Client: The target is an Smr domain-containing protein from the Bacteroidota/Chlorobiota group. Where does my nanobody sit on it?

Target: MPGPKIKDDGSMVTLDLHGLRVDDAIEVTYDTLRLAQDRGRASLKVIHGSSTSGAGRRTIKSALYRLLDRGMLVGGHVHVMKQRSYFTLSLDLTASTDPTPIRLLDVW

Starting nanobody: EVQLVESGGGLVQPGGSLTLSCAASGFPVILISMAWYRQAPGKKRELVAAISIDGDTEYMDSVKGRFTISRDNAKNSVYLQMNSLRAEDTAVYYCARERRARDLALSWGQGTLVTVSS

The two are predicted to dock like this:
Amino acid sequence: MPGPKIKDDGSMVTLDLHGLRVDDAIEVTYDTLRLAQDRGRASLKVIHGSSTSGAGRRTIKSALYRLLDRGMLVGGHVHVMKQRSYFTLSLDLTASTDPTPIRLLDVW
Amino acid sequence: EVQLVESGGGLVQPGGSLTLSCAASGFPVILISMAWYRQAPGKKRELVAAISIDGDTEYMDSVKGRFTISRDNAKNSVYLQMNSLRAEDTAVYYCARERRARDLALSWGQGTLVTVSS
């Protein structure tokens, strides 16, 4: 089964989690966030889909939103823009920019 | 990268108990899948117990009912409680971070030796 899809334009990292198990989606999101911070990216866009409950079970969206709300994914000072099928994190720009693109094998 | 440090190994008599600890740094243990492996001399490294992000656990058949994997978010640590130890449990025990979708260990600790002997 293919992993997540990732794009890195040097400023925004886009991570598409469609089709992942919820546990894998949580883990790769955190790995991608850390690397985006380390390489000085301005933002991380996380595409998770719009469903908050499927067959009485948690979804990627609901699991990530729970972590965001509890401050377990990012600190409270990080701006989060939530949309129906994705959220965007505005990252701290104090880190030096590393132009090396973030690739799938770096986080998967 | 997650850094993992095991402790708690030692010499114990058959029927005894030990608690192994694995301190993690660089990643919250509640956001990763963790496992204990062991390797006896001349044998392949084998999965002993695993815990998913959701807290679901898995055990090899020979340790079910005797071993318990758990984690402590405050100490960012994973534990293996080993009861009713037997000679065949003698091995170096390794803590590992896994990517379950890829059946791949991403990080290993250095290992802690458990010797079960009379």
């Amino acid at each position: 089964m293919p992993g997540p899809k990732i794009k890195d334009d040097g400023s925004m990292v886009t991570l598409d989690l469609h089709g992942l198990r919820v546990d894998d989606a949580i883990e790769v999101t955190y790995d991608t966030l850390r690397l985006a911070q380390d390489r000085g990216r301005a933002s991380l866009k996380v595409i998770h889909g719009s469903s908050t409950s499927g067959a009485g079970r948690r979804t990627i969206k609901s699991a990530l939103y729970r972590l965001l709300d509890r401050g377990m994914l990012v600190g409270g000072h990080v701006h989060v823009m939530k949309q129906r099928s994705y959220f965007t994190l505005s990252l701290d720009l104090t880190a030096s920019t590393d132009p090396t693109p973030i690739r799938l094998l770096d986080v998967w | 990268e997650v850094q993992l440090v095991e402790s708690g190994g030692g010499l114990v008599q058959p029927g005894g108990s030990l608690t192994l600890s694995c301190a993690a740094s660089g990643f919250p243990v509640i956001l990763i899948s963790m496992a204990w492996y062991r390797q006896a001399p001349g044998k392949k490294r084998e999965l002993v117990a695993a815990i998913s992000i959701d807290g679901d656990t898995e055990y090899m058949d020979s340790v079910k009912g005797r071993f318990t994997i758990s984690r402590d978010n405050a100490k960012n640590s994973v534990y293996l409680q080993m009861n009713s130890l037997r000679a065949e449990d003698t091995a170096v025990y390794y803590c590992a971070r896994e990517r379950r979708a890829r059946d791949l260990a991403l990080s290993w600790g250095q290992g802690t030796l458990v010797t079960v002997s009379s």

Consultant: On a largely helical surface that includes the target's acidic D23, E27 and D31, its hydrophobic I26, Y30 and L67, and its terminal W108. All structures and binding changes here are computed, and none is confirmed by measurement.

Client: Compare each variant with the parent, the best design so far. What does R97Y do to the interaction?

Consultant: It is predicted to loosen it. In CDR3, R97 forms salt bridges with target E27 and D31, which neutral tyrosine cannot do. The variant has no reliable pose.

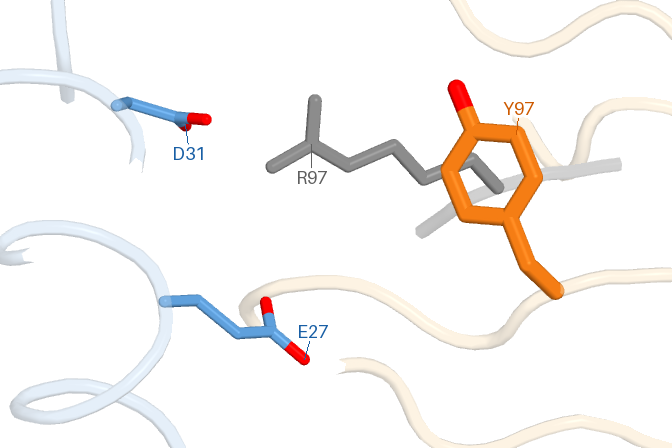
R97Y beside target E27 and D31, with the old side chain gray, the new one orange and target residues blue. Each close-up shows one of several predicted models, with close polar atoms joined by dashes; some don't hold up in repeat predictions, and the text doesn't count them.

Client: How does L106D affect the bound state?

Consultant: The modelled bound state is about as stable, so the parent stays. This CDR3 leucine only grazes target E27, and aspartate finds no lasting partner. Elsewhere, a backbone hydrogen bond to target D23 appears, perhaps offsetting lost contacts with target D31 and W108.

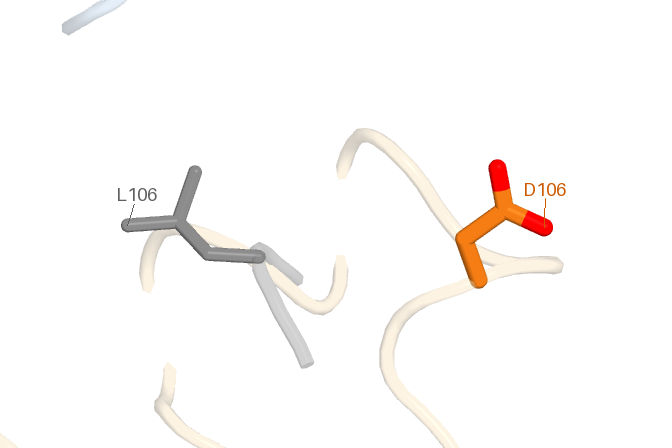
L106D, with the old binder overlaid on the new pose and no target residue near enough to draw.

Client: Should G26W with D54K keep, gain or lose binding?

Consultant: It is expected to lose binding. The backbone of CDR1's G26 hydrogen-bonds to target R34, while CDR2's D54 pairs with target R58 near target D23. Tryptophan may crowd its loop, or lysine may repel R58, but no dependable pose emerges and neither edit is isolated.

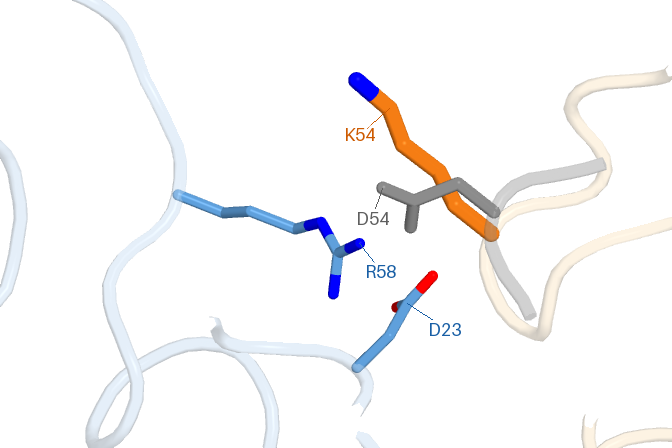
D54K beside target D23 and R58.

Client: Does binding survive P28A intact?

Consultant: No, predicted binding weakens. In CDR1, P28 rests against target Y30, whereas the alanine variant cannot be placed confidently. The proline ring probably provides both contact and loop shape.

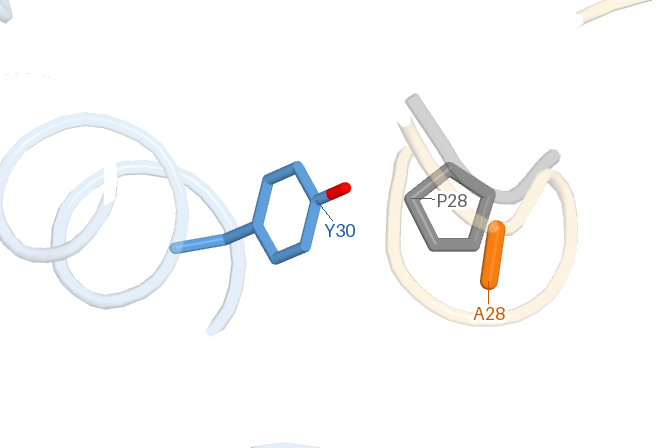
P28A beside target Y30.

Client: What does E98N do to the interaction?

Consultant: It loosens the modelled interaction, leaving no trustworthy pose. E98 in CDR3 hardly reaches target E27, so direct contacts do not explain this.

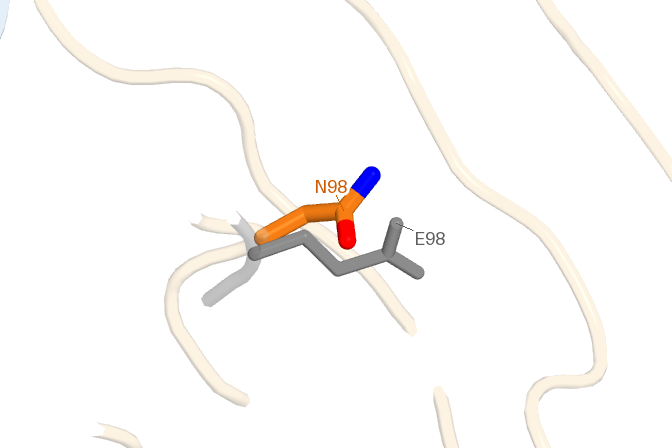
E98N, with no target residue near enough to draw.

Client: What is the impact of R99Y on the bound state?

Consultant: It is predicted to be destabilised. CDR3's R99 forms salt bridges with target E27 and D31, lies against target W108 and hydrogen-bonds to the target's V107 backbone. Tyrosine gives no reliable pose, plausibly because this acidic patch needs arginine's charge and reach.

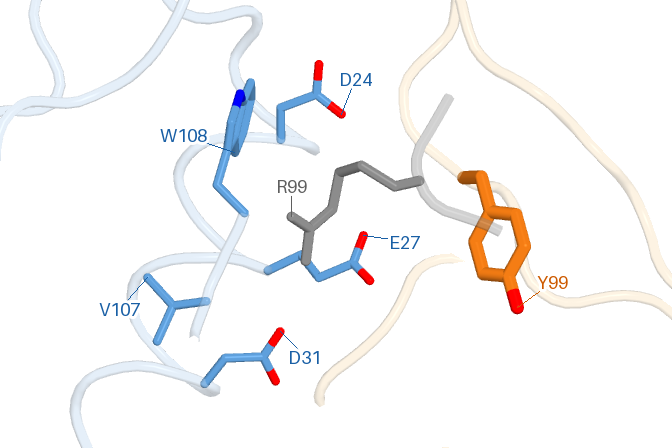
R99Y among target D24, E27, D31, V107 and W108.

Client: Is I53P likely to keep, gain or lose binding?

Consultant: It is expected to gain, and becomes the parent. Proline keeps isoleucine's packing against target D23, I26 and E27. Binder S52 and the D54 backbone now hydrogen-bond to D23, and binder L31 reaches target I26, suggesting that proline holds CDR2 in a better shape.

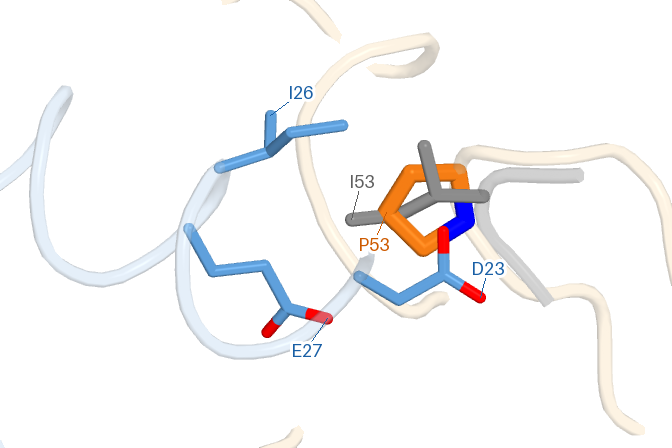
I53P against target D23, I26 and E27.

Client: Does binding come through L31V with S52E intact?

Consultant: No, computed binding weakens. In CDR1, the shorter valine keeps target Y30 and L67 but loses target I26. In CDR2, glutamate trades serine's hydrogen bond to target D23 for a salt bridge with target R21, bringing a negative charge near D23. Either edit could be responsible.

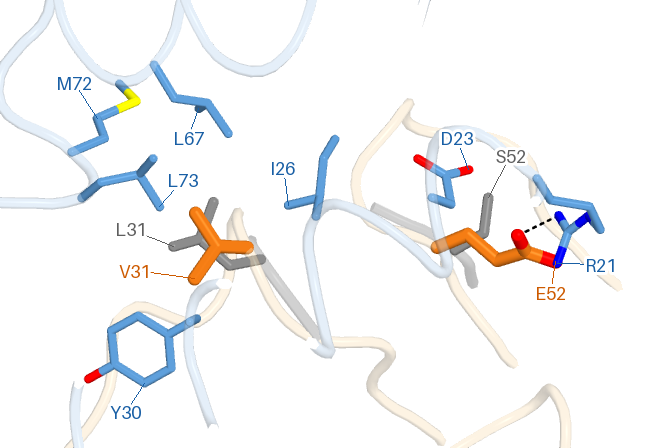
L31V and S52E with target R21, D23, I26, Y30 and L67.

Client: What does P53I with R102S do to the interaction?

Consultant: It is predicted to loosen it greatly, with no credible pose. The pair removes the proline against target D23, I26 and E27, and the CDR3 arginine that lies on target W108 and bonds to its backbone. Isoleucine supports a pose in the starting design, so R102S probably adds to the damage.

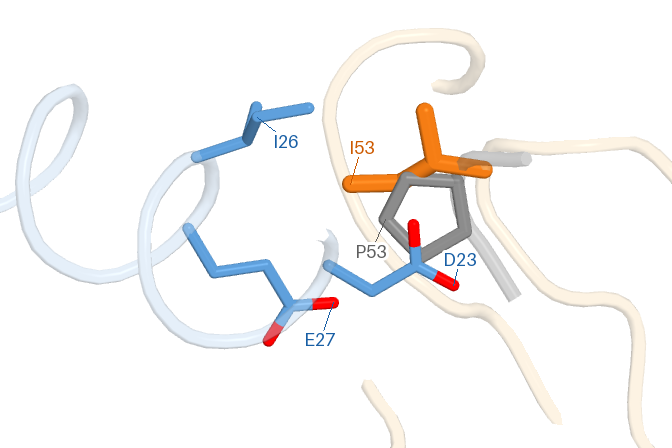
P53I against target D23, I26 and E27.

Client: How does I32V affect the bound state?

Consultant: The modelled bound state is greatly stabilised, and this becomes the parent. Both CDR1 side chains touch target E27. Binder S52 gains packing on target D23 and binder R97 a salt bridge to E27, while binder P53 and D54 lose packing on E27 and D23 respectively. A smaller residue may let the loops settle, though the contacts hardly explain so large a gain.

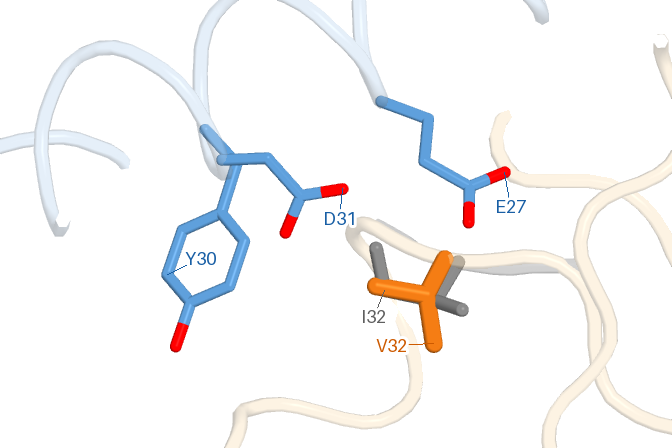
I32V near target E27, Y30 and D31.

Client: Should A101N keep, gain or lose binding?

Consultant: It is expected to keep it, and the parent stays. Like alanine, asparagine at this CDR3 position leans on target W108. It adds a hydrogen bond to that residue's backbone without evident benefit.

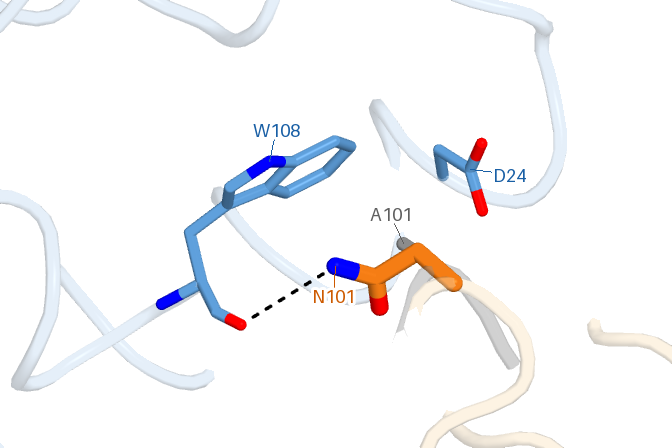
A101N near target D24 and W108.

Client: Does binding survive A101L intact?

Consultant: No, it weakens in the prediction. Leucine still touches target W108, but binder R99 loses its hold on W108 and its salt bridge to target E27. The bulk seems to displace R99, outweighing new contacts from binder L31 to target L73 and binder R100 to target D24.

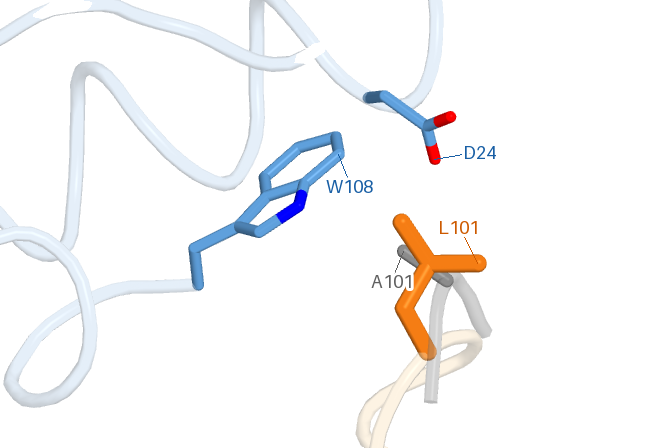
A101L near target D24 and W108.

Client: What does G26I with D54S do to the interaction?

Consultant: It tightens the predicted interaction, and both edits enter the parent. Isoleucine loses glycine's backbone bond to target R34 and only brushes target Y30. Serine gives up the salt bridge to target R58, but keeps the backbone bond to target D23 and replaces a like charge there with a hydrogen bond. That relief is a plausible cause, although neither edit is tested alone.

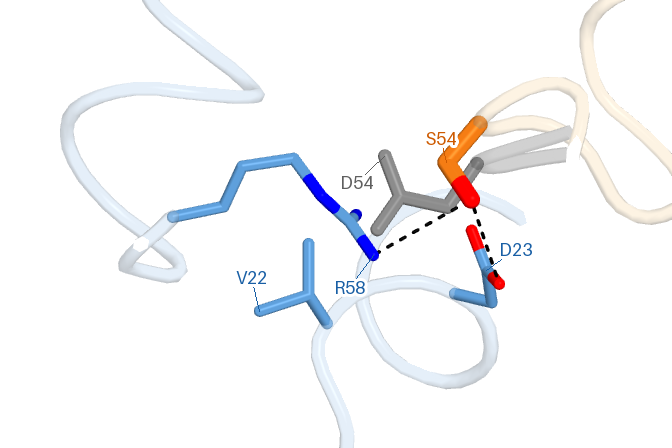
D54S near target V22, D23 and R58.

Client: How would you characterise the bound state after F27I with S52V?

Consultant: Its computed stability is essentially unaltered, so the parent stays. In CDR1, phenylalanine's packing on target Y30 dwindles to glancing contact with target Y30 and R34. Valine still touches target D23 but lacks serine's hydrogen bond. New packing of binder V32 on Y30 may compensate.

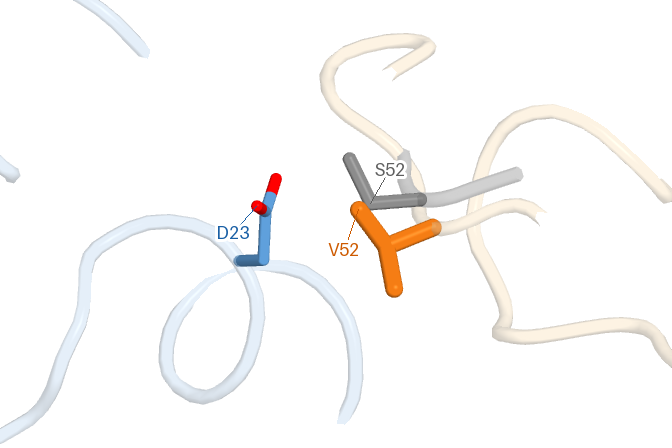
S52V beside target D23.

Client: Is V32Y likely to keep, gain or lose binding?

Consultant: It is expected to lose binding. Valine now only skims target E27 and Y30, while tyrosine presses on target Y30 and D31 and hydrogen-bonds to D31. However, binder F27 loses Y30 and binder R97 loses its salt bridge to D31, so the ring appears to crowd out its neighbours.

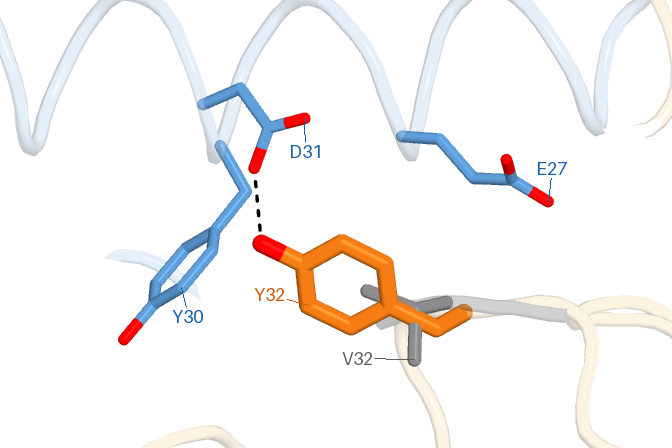
V32Y near target E27, Y30 and D31.

Client: Does binding remain intact after P28N with A101W?

Consultant: No, modelled binding weakens. Asparagine keeps proline's contact with target Y30 and adds a backbone hydrogen bond. Tryptophan keeps target W108, bonds to its backbone and spreads onto target D24 and E27. Yet binder R99 loses its E27 salt bridge, binder L31 leaves target I26, and binder R97 nears the like-charged target R34. The R99 loss echoes A101L, but either edit may contribute.

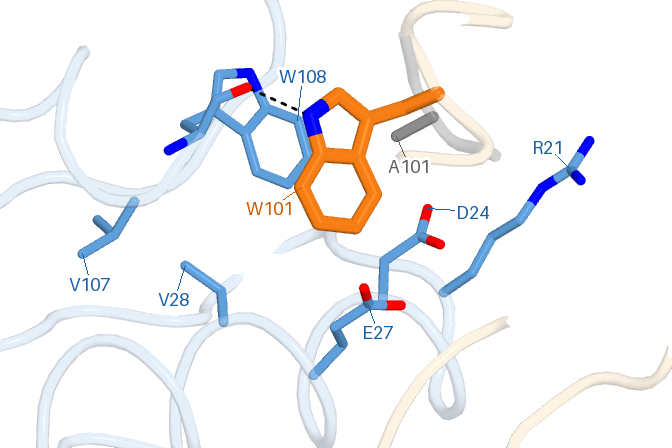
A101W among target R21, D24, E27, V28, V107 and W108.

Client: Which design is best overall?

Consultant: The one carrying G26I, I32V, I53P and D54S, which is predicted to bind far better than the start.

Final nanobody: EVQLVESGGGLVQPGGSLTLSCAASIFPVILVSMAWYRQAPGKKRELVAAISPSGDTEYMDSVKGRFTISRDNAKNSVYLQMNSLRAEDTAVYYCARERRARDLALSWGQGTLVTVSS

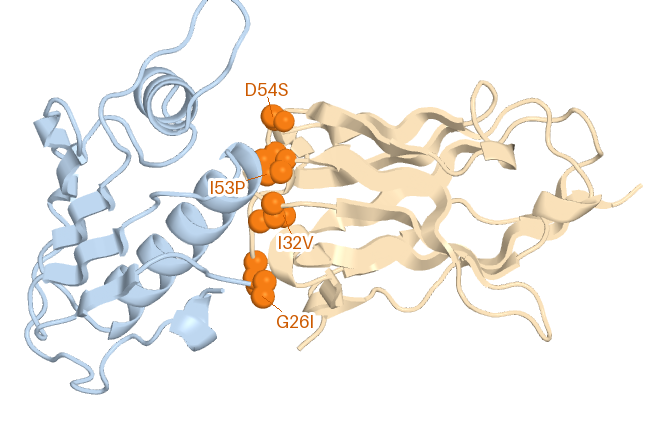
The final complex, with the target pale blue, the binder pale orange and side chains that differ from the start as orange spheres.

Client: What does this target want from a binder?

Consultant: In CDR3, the predictions favor arginines at 97 and 99, facing the target's acidic E27 and D31 patch, with binder R99, A101 and R102 gathered on target W108. In CDR1, they favor hydrophobic P28, I30 and L31 against target I26, Y30, L67 and M72, and a small valine at 32, beside which binder S33 hydrogen-bonds to target E27. In CDR2, they favor proline at 53 flanked by small, neutral residues facing target D23.

They argue against acidic side chains near target D23, tyrosine in place of binder R97 or R99, and bulky hydrophobic residues at binder positions 32 and 101, where new contacts appear to come at the expense of the arginines' salt bridges.